# Nanobody design against a DUF3194 domain-containing protein

A glutamate on one of the target's helices stood out at this site, meeting a tyrosine, an arginine and two hydrophobic side chains of the starting nanobody. Beside it lay a mixed helix-and-strand surface. The target was a DUF3194 domain-containing protein from unclassified Methanomassiliicoccales. All structures and binding changes here were computed, and none was measured.

Target sequence: MTEDSKKLAGAGSTGVELHLEKARVPSEIFKEALDRFIMSWAKDLEGRGALIGHVKMIAEVDLGYYKLSVVDVGLGVEKDDGLEDGNVTKGRVRIMAAVLNLDDEEVERSLEKALEGLSRDVHFHKAGHQCAHGH

Starting nanobody: DVQLQASGGGSVQAGGSLRLSCVASQNISSMILMGWYRQVPGSQRERVALIIGSSTFYAGSVEGRFTISRDNAKNSIYLQMNNLKPEDSAVYYCRALDGRFYWGQGTQVTVSS

Predicted structure:
């Protein structure tokens, strides 16, 4: 068969890994920030015309793991919560998406926008100053 | 507030190389996004290269010729630009995300044929 003149639907994907070092984030705040981020990003992708295959986050931190997945904004976020109570101080967060109707650069632009909210909600770098001892 | 200082621009013949540097006023190890953008007069700034976490991304027009890197110990990111073309001529800006986006001052790159 000769190549079909109708182009196939575009596809796009991305994957990044963020690192936490010297953080001090209560586990509930950490989970809420990730919940907010994944839904916000999924909604932004759909708003750009994406048909979501998946949007996933996997946090592997010193309190355990927290995994999120969105396959359809209307179905909400699937969660696998293996995180203990306490303060998250170090670890990694993997973030990935695969969609139709957007190319890689469009998915990357969506991620760039969504990361602003995550950066505001979780202060990866600003774990506070060294404690000044009372004297 | 994060302050970013870009440097290393200049004039070079087509085919030449330049290295841009951007020094941050704060520790960059926790900044989840840092990158380089460029602007030609009359156009919007366009993305050139990004570091997001441990991943790097390039505009198609520079892939294979430009390399972004970072040195957390020096609070710096770099853009190594090889095989420069006249169409790479622009003001280059560095950008970082730390709660909000911050921009550095531009550094001019001029590539003559």
């Amino acid at each position: 068969m000769t190549e079909d003149s109708k182009k196939l639907a575009g596809a796009g994907s991305t994957g990044v890994e963020l690192h936490l070092e010297k953080a001090r984030v209560p586990s509930e705040i950490f989970k809420e920030a990730l919940d907010r981020f994944i839904m916000s990003w999924a909604k932004d992708l759909e708003g750009r015309g994406a048909l979501i295959g998946h949007v996933k986050m996997i946090a592997e931190v010193d309190l355990g793991y927290y995994k999120l997945s969105v396959v359809d904004v209307g179905l909400g976020v699937e969660k696998d919560d293996g995180l203990e109570d306490g303060n998250v101080t170090k670890g990694r967060v993997r973030i990935m998406a695969a969609v139709l109707n957007l190319d890689d650069e469009e998915v990357e632009r969506s991620l760039e926008k969504a990361l602003e909210g995550l950066s505001r909600d979780v202060h990866f770098h600003k774990a506070g100053h060294q404690c000044a001892h009372g004297h | 507030d994060v302050q970013l200082q870009a440097s290393g621009g200049g004039s070079v013949q087509a085919g030449g190389s330049l290295r841009l540097s951007c020094v941050a006023s704060q520790n960059i190890s926790s900044m989840i996004l840092m990158g380089w953008y460029r602007q030609v007069p009359g156009s919007q700034r366009e993305r050139v290269a990004l570091i997001i976490g441990s991943s790097t991304f390039y505009a198609g027009s520079v892939e294979g010729r430009f390399t972004i890197s970072r040195d957390n110990a020096k609070n710096s990111i770099y853009l190594q630009m090889n095989n420069l073309k006249p169409e790479d001529s622009a003001v280059y800006y560095c950008r970082a995300l730390d709660g909000r986006f911050y921009w550095g001052q531009g550094t001019q790159v001029t590539v003559s044929s």

Numbering is sequential along each chain and follows no antibody scheme. Each candidate carried one nanobody mutation and was compared with the baseline, the best design up to that point.

## 1. S55N

S55N was predicted to be beneficial for binding. The CDR2 serine had only grazed target G15, V16 and E17. Asparagine rested against V16 and hydrogen-bonded to the E17 backbone, suggesting that its longer, polar side chain suited the exposed strand. It joined the baseline.

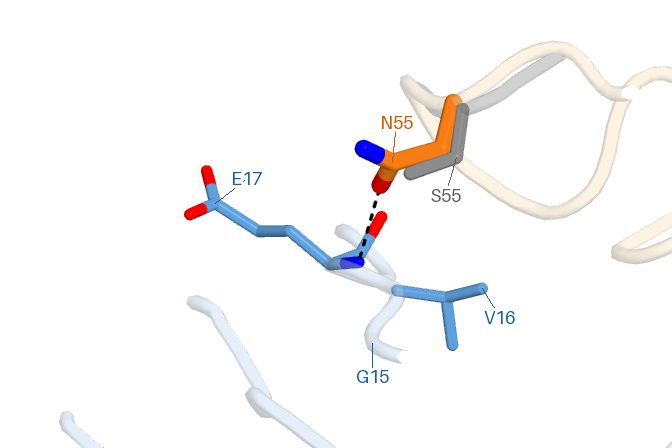
S55N beside target G15, V16 and E17, with the old side chain gray, the new one orange and target residues blue. Throughout, dashed lines are the polar contacts of just the one model drawn; the discussion ignores those that don't recur across predictions.

## 2. D98Y

Modelled binding deteriorated after D98Y. The CDR3 aspartate had formed a hydrogen bond with target H123 and a salt bridge with K126. Tyrosine kept neither and only brushed target S119, a poor exchange for a matched charge. D98 stayed.

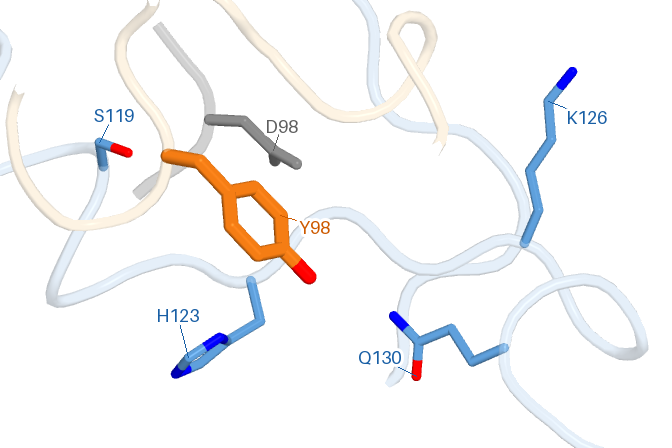
D98Y with target S119, H123, K126 and Q130.

## 3. D98L

The prediction for D98L was much worse binding. Leucine also gave up the bonds to target H123 and K126 for a glancing contact with S119. Both replacements removed the carboxylate, which probably explained why both lost to aspartate.

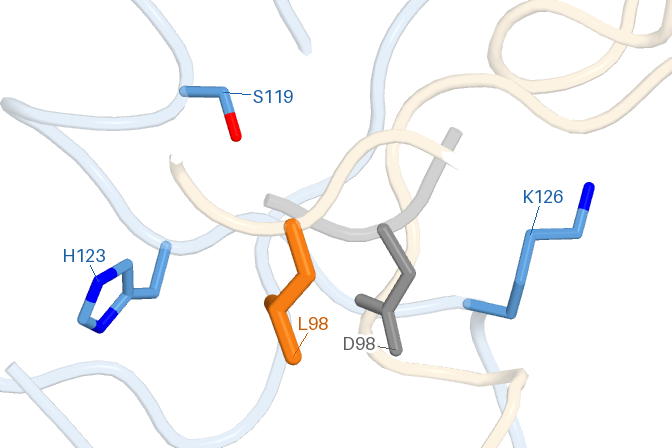
D98L with target S119, H123 and K126.

## 4. G99D

The computed effect of G99D was unfavorable. The backbone of this CDR3 glycine had hydrogen-bonded to target S119. With aspartate, the nanobody adopted a different pose, and the new side chain formed a salt bridge with target R94. That pairing apparently did not make up for leaving the original arrangement, and glycine was kept.

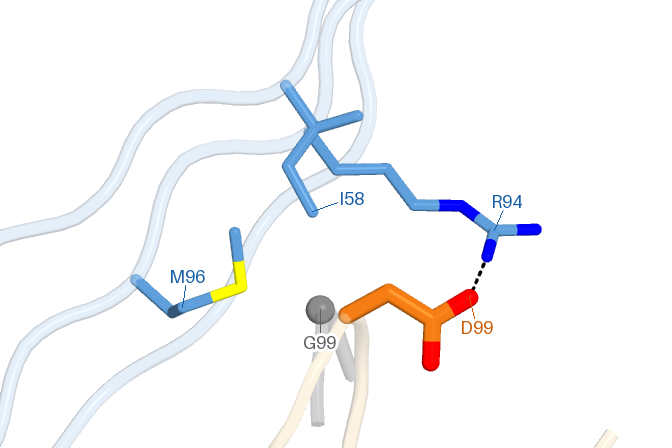
G99D with target I58, R94 and M96, the old binder overlaid on the new pose.

## 5. F57Y

F57Y was expected to weaken binding sharply. The CDR2 phenylalanine had lain against target V16 and E108, whereas the tyrosine candidate could not be placed reliably. The added hydroxyl may have been too polar or bulky for that spot. F57 remained.

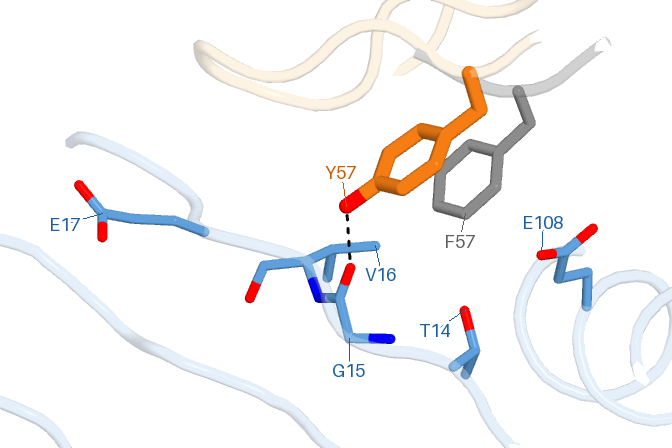
F57Y with target T14, G15, V16, E17 and E108.

## 6. M34V

For binding to the target, M34V was predicted to help. Neither methionine nor valine at this CDR1 position touched the target consistently, so the contacts did not explain the gain. An effect on the nanobody's own structure was possible. V34 entered the baseline.

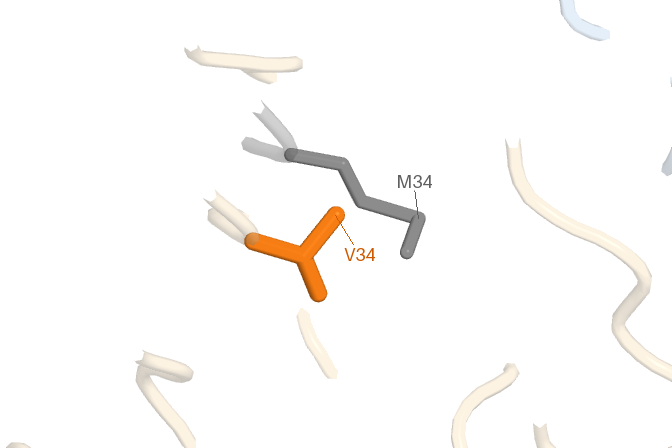
M34V, with no target residue close enough to be drawn.

## 7. I32L

Predicted binding remained comparable after I32L. In CDR1, isoleucine had nestled against target L18, L115, S119 and F124. Leucine kept the first three and traded F124 for L118, so this largely hydrophobic patch seemed to accept either shape. The baseline retained I32.

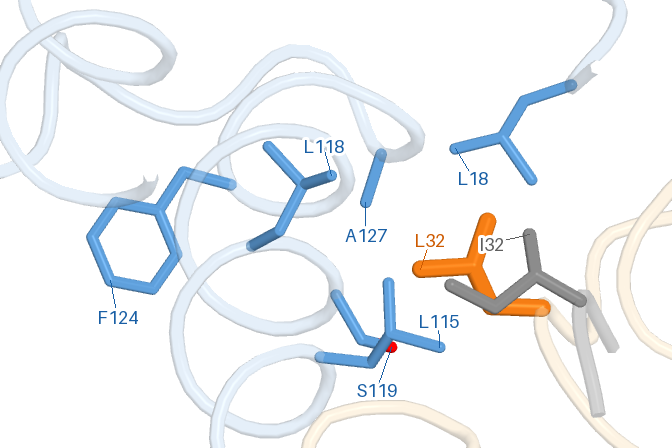
I32L with target L18, L115, L118, S119, F124 and A127.

## 8. L50P

For L50P, the forecast was worse binding. Both residues at this CDR2 position made only marginal contact with target E112, but other contacts shifted. Nanobody I32 and I52 lost contact with target L115, and nanobody R47 no longer leaned on target E108. Nanobody Y37 gained packing against E112, while nanobody R70 came near the like-charged target K126. Proline may have distorted the supporting backbone, and it was dropped.

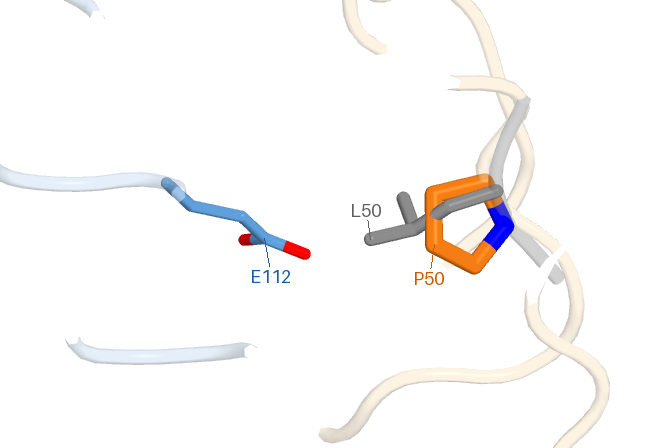
L50P with target E112.

## 9. N55I

N55I had a strongly unfavorable effect on modelled binding. Asparagine had contacted target V16 and bonded to the E17 backbone, while isoleucine left the complex without a dependable pose. Its branched, nonpolar side chain could not supply that hydrogen bond and may have fitted worse than even the original serine. N55 was retained.

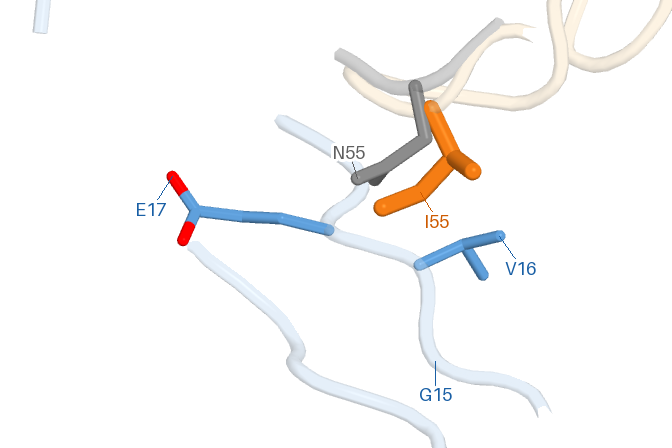
N55I with target G15, V16 and E17, the variant overlaid on the earlier design's pose.

## 10. I52V

The models suggested that I52V greatly weakened binding. This CDR2 isoleucine had bridged target V16 on the strand and L115 on the helix. With valine, no convincing placement emerged. One carbon fewer may have left it too short to span the two, and I52 stayed.

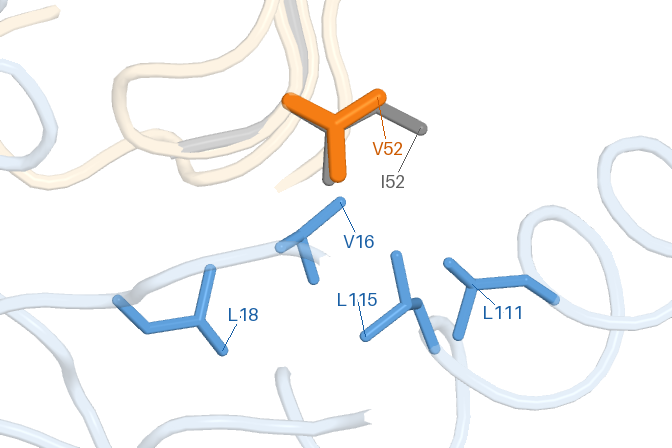
I52V with target V16, L18, L111 and L115, the variant overlaid on the earlier design's pose.

## 11. G99A

G99A was predicted to be very harmful to binding. Glycine's backbone bond to target S119 gave way to an uncertain pose. As aspartate had also fared worse, this CDR3 position probably needed glycine's small size or backbone freedom. The baseline was unchanged.

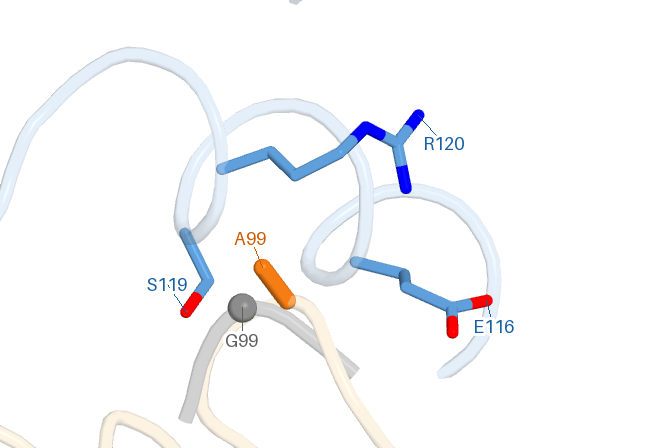
G99A with target E116, S119 and R120, the variant overlaid on the earlier design's pose.

## 12. S29T

Computed binding improved after S29T. The CDR1 serine had touched target K126 and shared a backbone-to-backbone hydrogen bond with it. Threonine instead settled against target H125, as did the neighboring nanobody S30. The added methyl may have favored this arrangement enough to offset the lost bond. T29 was carried forward.

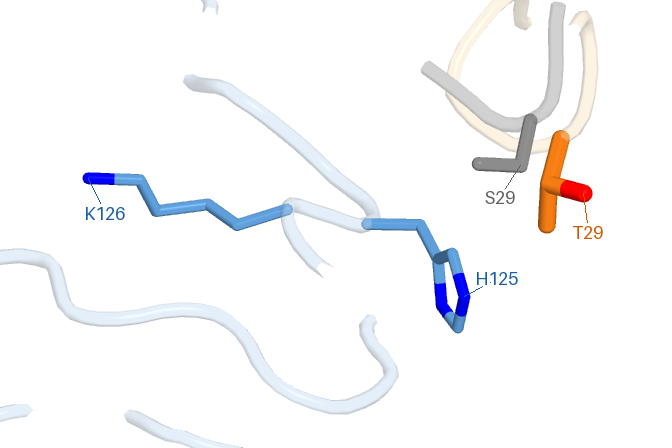
S29T with target H125 and K126.

## 13. F57H

The outlook for F57H was far poorer predicted binding. Histidine kept phenylalanine's contact with target E108 and added a hydrogen bond to it, but lost V16. Nanobody T29 also lost its contact with target H125. Together with the tyrosine result, this suggested that the position preferred a wholly nonpolar ring. F57 was kept.

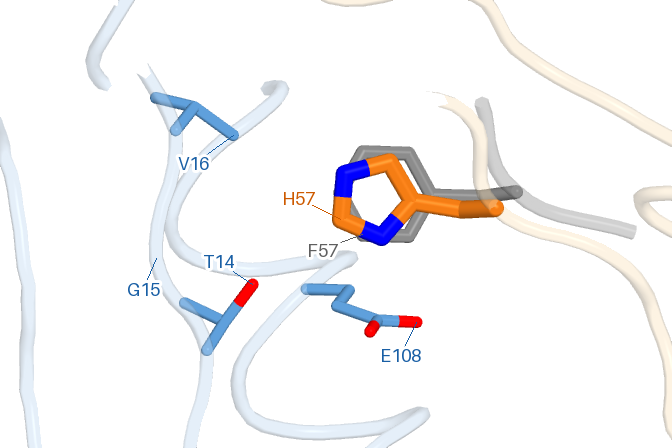
F57H with target T14, G15, V16 and E108.

## 14. L97H

The modelled effect of L97H on binding was highly unfavorable. The CDR3 leucine had lain along target L115, E116 and S119, and the histidine candidate had no trustworthy pose. A flat, polar ring probably matched this helix face less well than an aliphatic side chain. L97 remained.

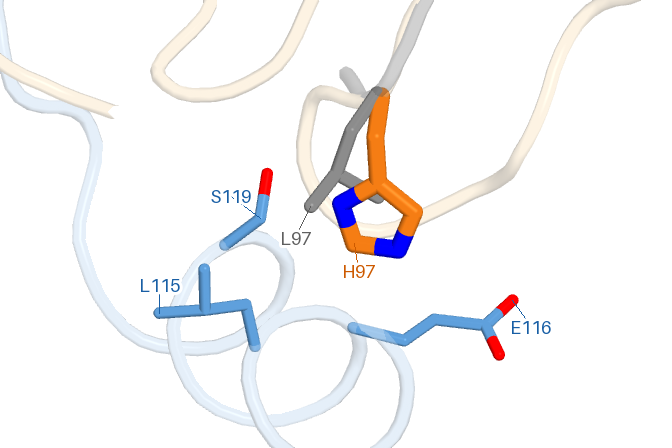
L97H with target L115, E116 and S119, the variant overlaid on the earlier design's pose.

## 15. L33F

L33F was expected to weaken binding severely. Leucine in CDR1 had pressed against target E112, but phenylalanine yielded no reliable complex. The larger ring may have crowded a glutamate that also engaged nanobody Y37 and R95. It was not adopted.

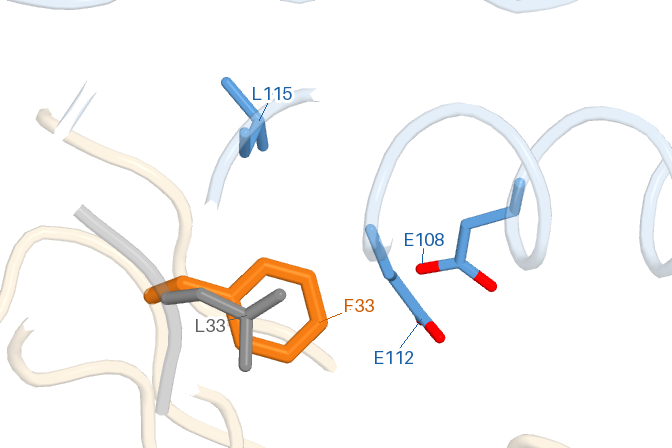
L33F with target E108, E112 and L115.

## What the predictions favored

The best design combined S55N, M34V and S29T. Its predicted binding was far better than that of the starting nanobody, and its interface was modelled with confidence.

Final nanobody: DVQLQASGGGSVQAGGSLRLSCVASQNITSMILVGWYRQVPGSQRERVALIIGSNTFYAGSVEGRFTISRDNAKNSIYLQMNNLKPEDSAVYYCRALDGRFYWGQGTQVTVSS

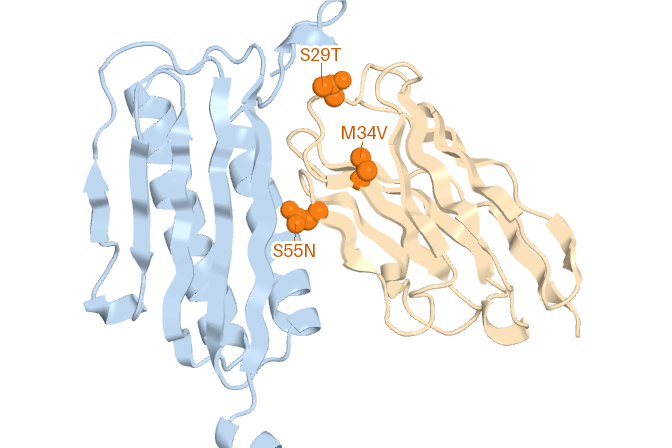
The final complex, with the target pale blue, the binder pale orange and side chains that differ from the start as orange spheres.

The predictions favored close hydrophobic packing around target V16, L18 and L115. On the nanobody, that meant isoleucine or leucine at 32, isoleucine at 52, phenylalanine at 57 and leucine at 97, with leucines at 33 and 50 against target E112.

Polar contacts completed the interface. Nanobody Y37 and R95 bonded to target E112, and nanobody R47 paired with target E108, although none of these was varied. Nanobody S54 and N55 bonded to the target's E17 backbone, and the G99 backbone to target S119. The models also preferred threonine at 29 near target H125, valine at 34, and aspartate at 98, though the last two were not among the final design's interface contacts.

The changes to avoid, by these predictions, were more polar rings at 57, histidine at 97, a shorter side chain at 52, a bulkier one at 33, proline at 50, isoleucine at 55, loss of the charge at 98, and adding a side chain at 99.